Student: The target is the DUF465 domain-containing protein from Eubacteriales: MCEMTDLERLAAYDRMYADLLREREQVLSNMERLRAAGKNRGVTYQQLLAQKLTVQNLIGRFEIYGIRET

The starting antibody Fv is: VH: EVQLVQSGAEVKKPGSSVKVSCKASGGTFKLYAISWVRQAPGQGLEWMGGIIPIVGRTNYAQKFQGRVTITADESTSTAYMELSSLRSEDTAVYYCARAPIFYTSPDSDDPSWGQGTLVTVSS VL: NFMLTQPHSVSESPGKTVTISCTRSSGNILRSDVYWYQQRPGSAPTTVIYRDNNRPSGVPDRFSGSIDSSSNSASLTISGLKTEDEADYYCQSADTARIIGVFGGGTKLTVL

The predicted pose of the binder on its target:
Amino acid sequence: MCEMTDLERLAAYDRMYADLLREREQVLSNMERLRAAGKNRGVTYQQLLAQKLTVQNLIGRFEIYGIRET
Amino acid sequence: EVQLVQSGAEVKKPGSSVKVSCKASGGTFKLYAISWVRQAPGQGLEWMGGIIPIVGRTNYAQKFQGRVTITADESTSTAYMELSSLRSEDTAVYYCARAPIFYTSPDSDDPSWGQGTLVTVSS
Amino acid sequence: NFMLTQPHSVSESPGKTVTISCTRSSGNILRSDVYWYQQRPGSAPTTVIYRDNNRPSGVPDRFSGSIDSSSNSASLTISGLKTEDEADYYCQSADTARIIGVFGGGTKLTVL
Repeated sequence: MCEMTDLERLAAYDRMYADLLREREQVLSNMERLRAAGKNRGVTYQQLLAQKLTVQNLIGRFEIYGIRET
Repeated sequence: EVQLVQSGAEVKKPGSSVKVSCKASGGTFKLYAISWVRQAPGQGLEWMGGIIPIVGRTNYAQKFQGRVTITADESTSTAYMELSSLRSEDTAVYYCARAPIFYTSPDSDDPSWGQGTLVTVSS
Repeated sequence: NFMLTQPHSVSESPGKTVTISCTRSSGNILRSDVYWYQQRPGSAPTTVIYRDNNRPSGVPDRFSGSIDSSSNSASLTISGLKTEDEADYYCQSADTARIIGVFGGGTKLTVL
């Protein structure tokens, strides 16, 4: 079988959306770790905030079309 | 340059309806979310609801659910907000605001605002 | 459902720095995008900060936005205050649905 079925393609898109949600949670967890250590004014924290905004923009593209995890 | 031009002021009686228009220029109309925000005299900004024209989705604040209808006409680049069963406490300036639904590199992603439409509800 | 709480008013002298807070009552503010609007009397609002810390074209770099996750709050900081900065300032927290969401009650900034 060399061709992806419609159901396999749908599952791949669903996995991509789920992985974006997980990436956001990992970014938020890392931001909380730095905040708890008093390191929330540095360059690393600012880079995580930028990554959060990027990931949220990507999540939002799915959600604009009505794709959201219930 | 994005510009939002709203319809003129209206005076309405309690129990009637009002429909405010918001004509957008610049950018591709359906690639923006349009929101409606009102401001009663001396009060703050209150979000009423919005529409995403590319997918035709609307969301309404719970306070206005059942009384507000937001629509868009892509052919005229115009959004509309209709508020029914008007009361005196609906007297406010009504604003439309527009923000892109996708980030874009050459233009700003910031919201832009219409000039406001005063709706006065009095007997 | 959540609320955003801002101080009712703040004041400071020209040339100084002011910070306006915006505290979210429930749900992690970091899972939202934060916007700041300036409104002068008789005028429509204009955007001074979008998506937490970005400035629109034409907004001076003395305006900055930040997030404090420990207090679940956002802040607008205005340095080098000018008399023209005297206005009402509103924060907004928009959840991931990317539809404009809840507004704070507004803060009146007076520049003495």

All structures and binding effects here come from computation rather than measurement.

Numbering each chain sequentially, is there any binding benefit from light-chain N53G+T96V?

Tutor: None. The pair is a predicted liability. Originally, light-chain N53 grazes target L49 and L53, while T96 in CDR-L3 brushes target R24, Q56, G60 and E63. The mutant cannot be placed reliably on the target, and those faint contacts don't reveal which mutation is responsible.

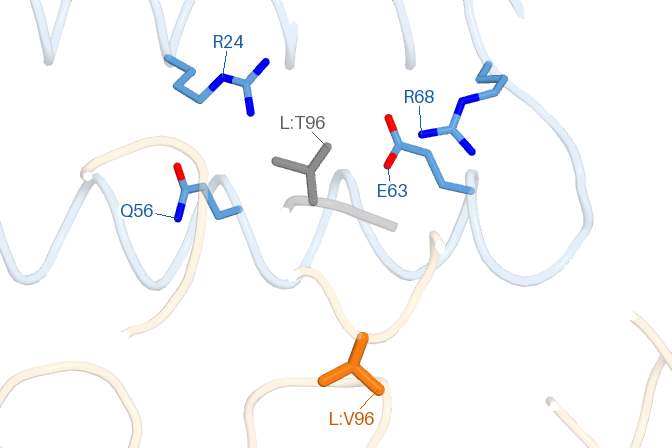
Light-chain T96V overlaid on the earlier pose near target R24, Q56, E63 and R68, with the old side chain gray, the new one orange and target residues blue. In every panel, a dashed line is a polar contact in that particular model; the discussion ignores those that don't recur across predictions.

Student: Could heavy-chain V55N+Y103V boost affinity for the target?

Tutor: No, predicted binding falls sharply. Heavy-chain V55 in CDR-H2 rests against target I64 and Y65, and Y103 in CDR-H3 against target N57. One mutation makes a hydrophobic contact polar and the other removes a ring. Either could hurt, but there is no dependable mutant structure to inspect.

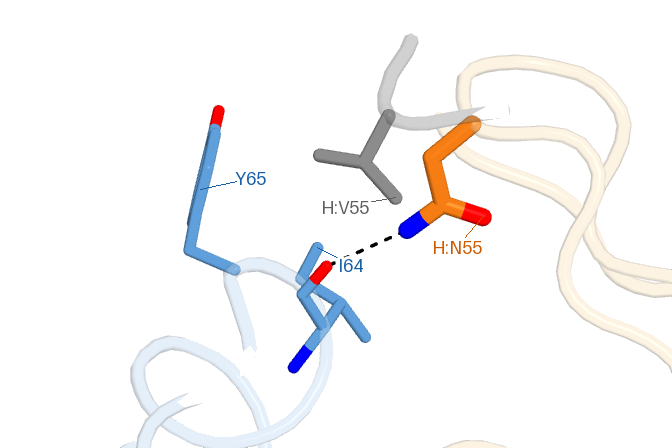
Heavy-chain V55N beside target I64 and Y65.

Student: Would heavy-chain V55N alone be worth keeping?

Tutor: No, modelled binding declines, again without a clear pose. Asparagine probably suits the nonpolar surface of target I64 and Y65 less well than valine. The loss is smaller than the double mutant's, suggesting that heavy-chain Y103V adds damage there.

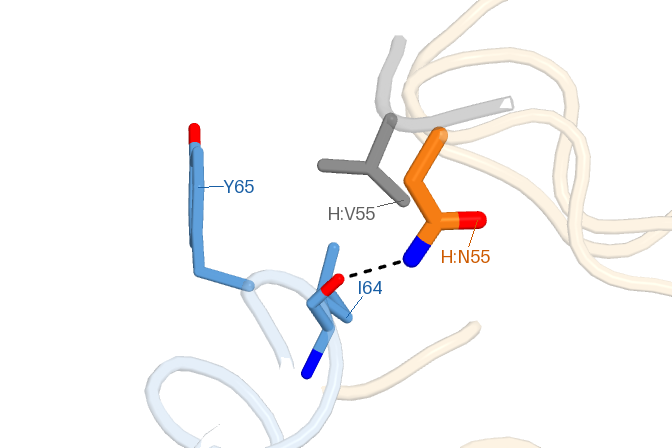
The single mutation heavy-chain V55N, with target I64 and Y65.

Student: Any benefit from heavy-chain V55N + light-chain R31L?

Tutor: None. It's a large predicted liability. Light-chain R31 in CDR-L1 forms a salt bridge with target E25 and lies against L28, though near the target's positively charged R24. The mutant's placement is uncertain, but leucine cannot make that bridge, which may explain why this fares worse than heavy-chain V55N alone.

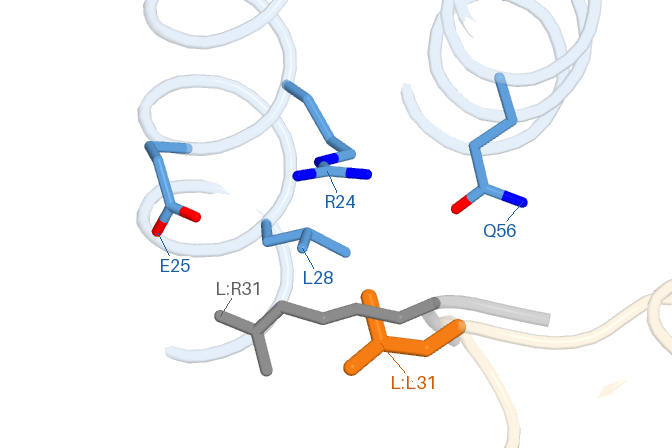
Light-chain R31L among target R24, E25, L28 and Q56.

Student: Could light-chain L30F+D33N boost binding?

Tutor: No, it is expected to reduce binding, so the starting design remains the current lead. Light-chain L30 nestles among target L28, M31 and K52, with a backbone hydrogen bond to K52, while light-chain D33 hydrogen-bonds to target Q56. Phenylalanine may be too bulky, but no trustworthy pose emerges, and neither mutation can be singled out.

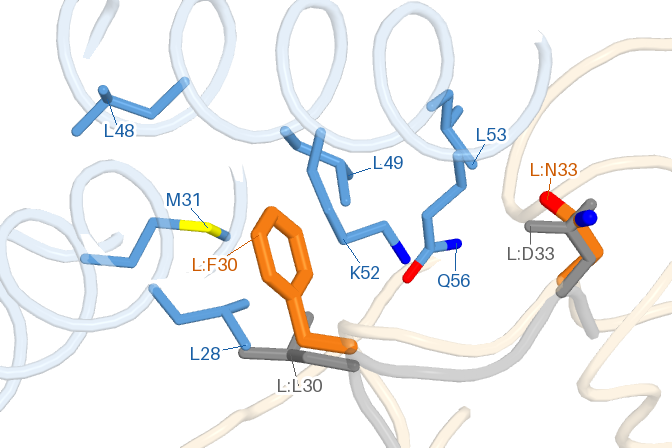
Light-chain L30F+D33N overlaid on the earlier pose, near target residues including L28, M31, K52 and Q56.

Student: If heavy-chain I52Y were adopted, would it be worth keeping?

Tutor: Yes, predicted binding improves, and this mutant becomes the current lead. Both side chains at this CDR-H2 position contact target I64, and the ring may cover it better. Elsewhere, heavy-chain R57 gains contact with target G66, and light-chain R31 gains a backbone hydrogen bond to target Q56. Meanwhile, heavy-chain V55 loses target I64 and light-chain D33 loses its bond to target Q56, so the benefit may involve a wider adjustment.

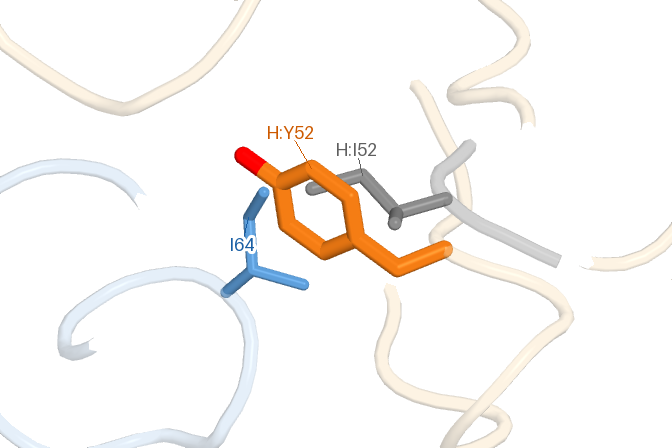
Heavy-chain I52Y next to target I64.

Student: Any binding benefit from adding heavy-chain D110P?

Tutor: No predicted benefit, no harm. Neither aspartate nor proline at this CDR-H3 position touches the target consistently, which fits the neutral result. The current lead keeps aspartate.

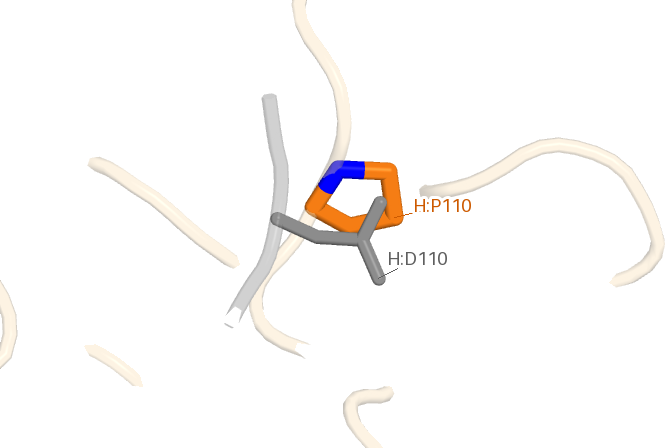
Heavy-chain D110P, with no target residue near enough to draw.

Student: Could light-chain D33N by itself strengthen binding?

Tutor: No, computed binding stays about level, and the mutation isn't kept. In the current lead, light-chain D33 only skims target K52, L53 and Q56. Asparagine hydrogen-bonds to Q56, but light-chain R51 loses its bond to the backbone of target L53, perhaps cancelling the gain. This casts suspicion on light-chain L30F in the earlier pair, although the background differs.

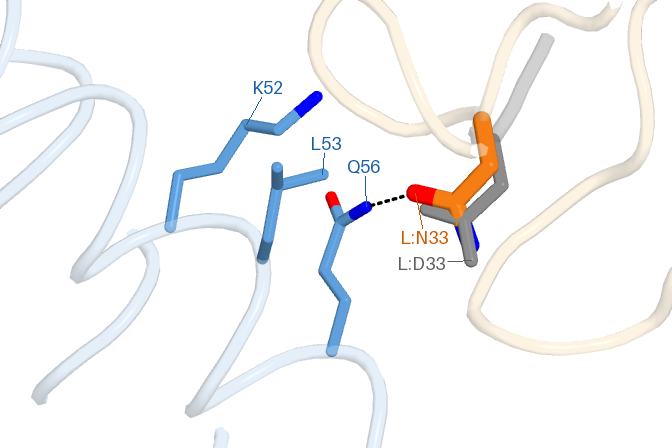
Light-chain D33N with target K52, L53 and Q56.

Student: Would heavy-chain R57V be worth adopting?

Tutor: No, predicted binding declines steeply. Heavy-chain R57 in CDR-H2 hydrogen-bonds to the backbone of target E63 and I64 and leans on G66. The mutant has no reliable pose, but valine's side chain cannot supply those bonds. They apparently matter more than any repulsion between the arginine and nearby target R68.

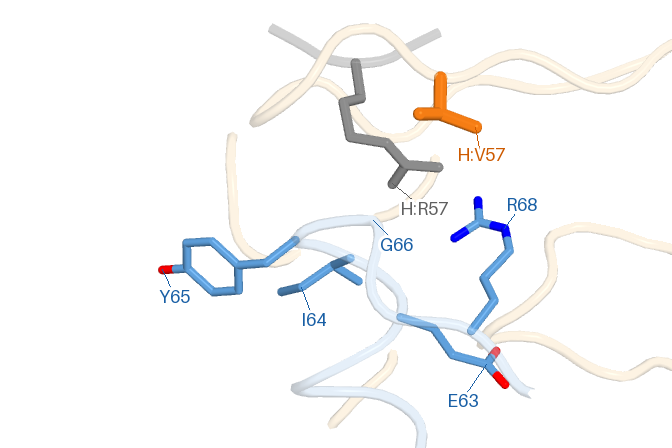
Heavy-chain R57V near target E63, I64, Y65, G66 and R68.

Student: Any benefit from light-chain R31E+R98L?

Tutor: None. It's a severe liability in the predictions, leaving the binding geometry unresolved. Glutamate at light-chain 31 might complement target R24, but would face its own charge at target E25, the former salt-bridge partner. Light-chain R98 hydrogen-bonds to target N57 and touches I64, despite the target's R61 nearby, and leucine would forfeit that bond. Either mutation could contribute.

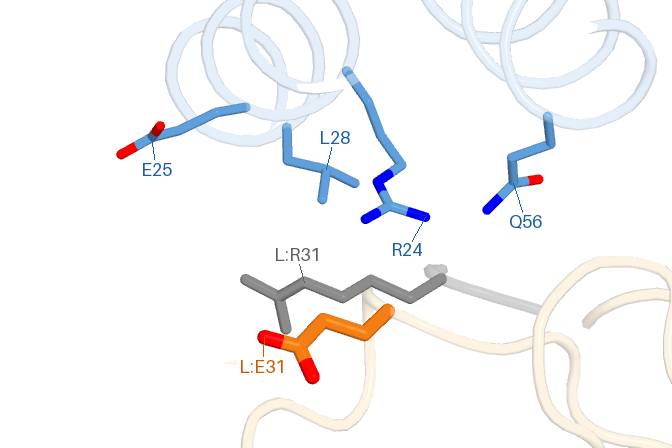
Light-chain R31E with target R24, E25, L28 and Q56.

Student: Could light-chain R31K boost affinity?

Tutor: No, it is predicted to reduce it. Lysine keeps the salt bridge to target E25 and the contacts with R24 and L28, but the backbone hydrogen bond to target Q56 disappears. Light-chain D52 also loses contact with target L53, while heavy-chain V55 regains target I64. Positive charge alone seems insufficient, and arginine's shape may help position the loop.

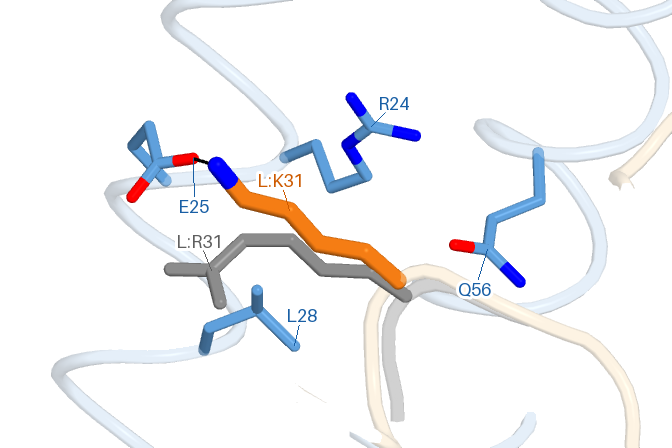
Light-chain R31K beside target R24, E25, L28 and Q56.

Student: If heavy-chain D107N + light-chain D33E were adopted, would they be worth keeping?

Tutor: Yes, modelled binding improves greatly, and both join heavy-chain I52Y in the current lead. Where aspartate makes only glancing contact, light-chain E33 lies against target L53 and hydrogen-bonds to Q56, plausibly thanks to its extra methylene. Light-chain S32 replaces R31 in making a backbone bond to target Q56. Light-chain L30 gains packing against target K52, as does heavy-chain V55 against target I64, while light-chain D52 loses target L53. Heavy-chain 107 has no persistent contact before or after, though this pair alone cannot assign credit.

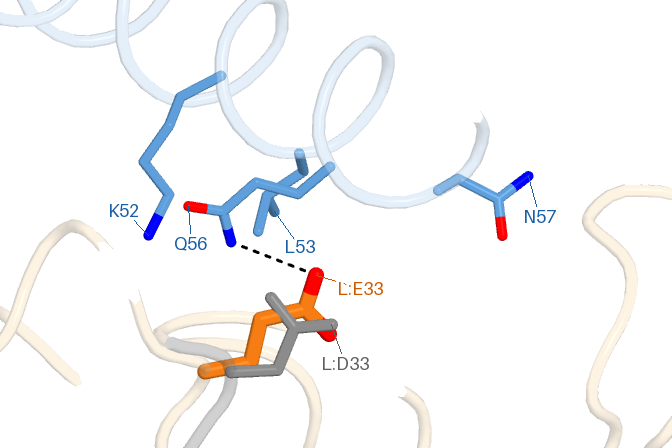
Light-chain D33E among target K52, L53, Q56 and N57.

Student: Any binding benefit from heavy-chain Y103F?

Tutor: No benefit and no harm are predicted, so tyrosine stays. It now only grazes target N57, whereas phenylalanine settles against that residue. The hydroxyl appears dispensable, and the closer contact brings no evident reward.

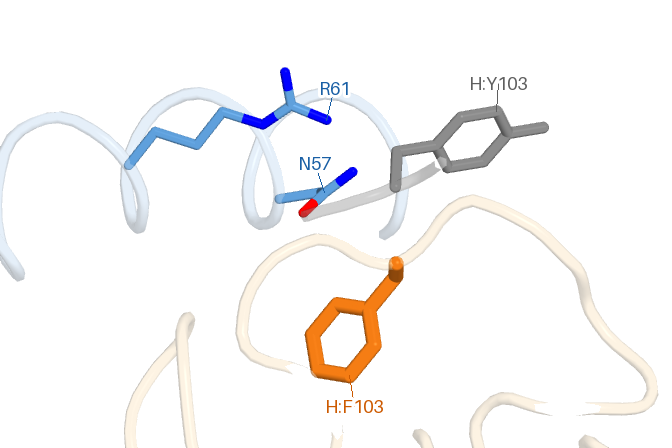
Heavy-chain Y103F near target N57 and R61.

Student: Could heavy-chain F102L tighten binding?

Tutor: No, binding is expected to stay level, and the current lead is unchanged. Phenylalanine lies along target R61, and leucine keeps that contact while adding target N57. A sizeable nonpolar side chain seems enough here, with or without a ring.

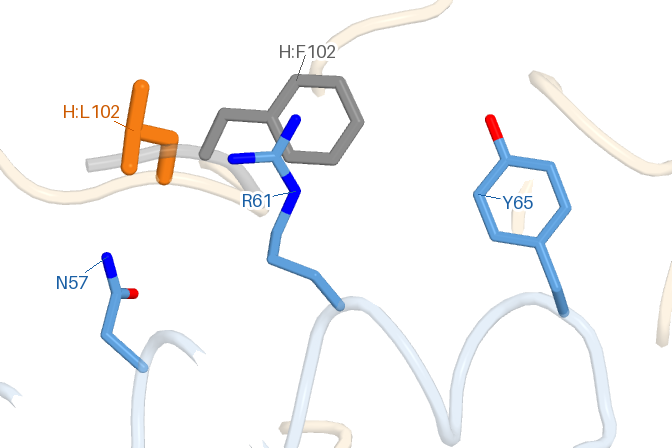
Heavy-chain F102L with target N57, R61 and Y65.

Student: Would light-chain E33L be worth keeping?

Tutor: No, computed binding declines sharply. Leucine cannot hydrogen-bond to target Q56 and scarcely reaches L53. Light-chain S32 also loses its bond to Q56, and light-chain R51 loses both its bond and its packing with L53. New contacts with target Q56 from light-chain L30, R31 and T96 don't compensate, suggesting that glutamate's polar tip helps organize this region.

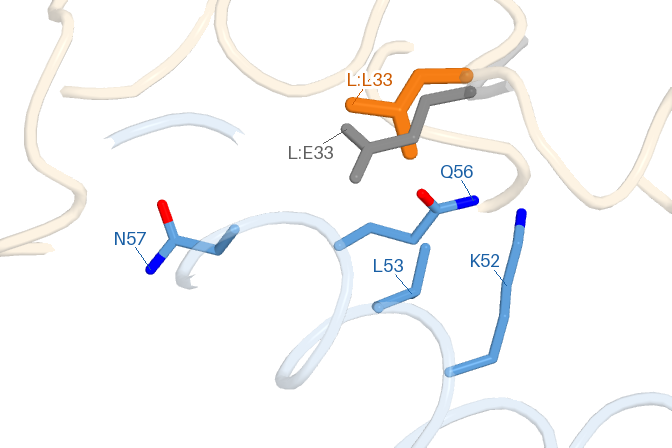
Light-chain E33L beside target K52, L53, Q56 and N57.

Student: Any benefit from light-chain E33D?

Tutor: None. It's a large predicted liability. Aspartate still hydrogen-bonds to target Q56 but no longer rests against L53, so length appears to matter alongside polarity. Because heavy-chain D107N is still present, this reversal isolates glutamate as a major contributor to the earlier gain.

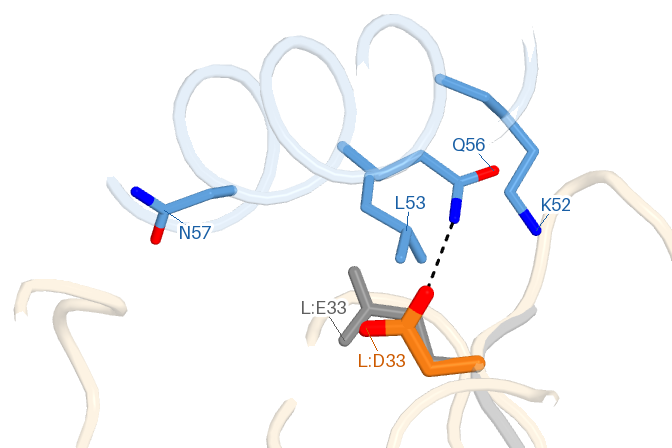
Light-chain E33D with target K52, L53, Q56 and N57.

Student: Which design is best overall?

Tutor: The one carrying heavy-chain I52Y+D107N and light-chain D33E. It has a confidently modelled interface and is predicted to bind far better than the start. Its sequence is: VH: EVQLVQSGAEVKKPGSSVKVSCKASGGTFKLYAISWVRQAPGQGLEWMGGIYPIVGRTNYAQKFQGRVTITADESTSTAYMELSSLRSEDTAVYYCARAPIFYTSPNSDDPSWGQGTLVTVSS VL: NFMLTQPHSVSESPGKTVTISCTRSSGNILRSEVYWYQQRPGSAPTTVIYRDNNRPSGVPDRFSGSIDSSSNSASLTISGLKTEDEADYYCQSADTARIIGVFGGGTKLTVL

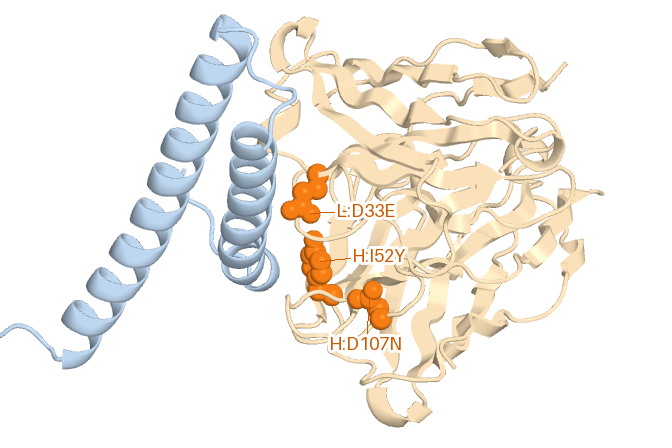
The whole final complex, with the target pale blue, the binder pale orange, and heavy-chain I52Y+D107N and light-chain D33E as orange spheres.

Student: What does this target want from a binder?

Tutor: The predictions favor two main areas of contact. On the light-chain side, they favor glutamate at 33, long enough to lie against target L53 while bonding to Q56, and arginine at 31, paired with target E25. Light-chain L30 supplies nonpolar contact with target L28 and M31. Light-chain S32, R51, D52 and R98 add polar contacts, though none is tested alone.

On the heavy-chain side, they favor tyrosine at 52 and nonpolar valine at 55 around target I64 and Y65, with arginine at 57 bonding to the neighboring target backbone. Heavy-chain 102 tolerates leucine, and 103 tolerates phenylalanine.

They argue against asparagine at heavy-chain 55, valine at heavy-chain 57, shortening light-chain E33 or making it nonpolar, and replacing light-chain R31, even with lysine.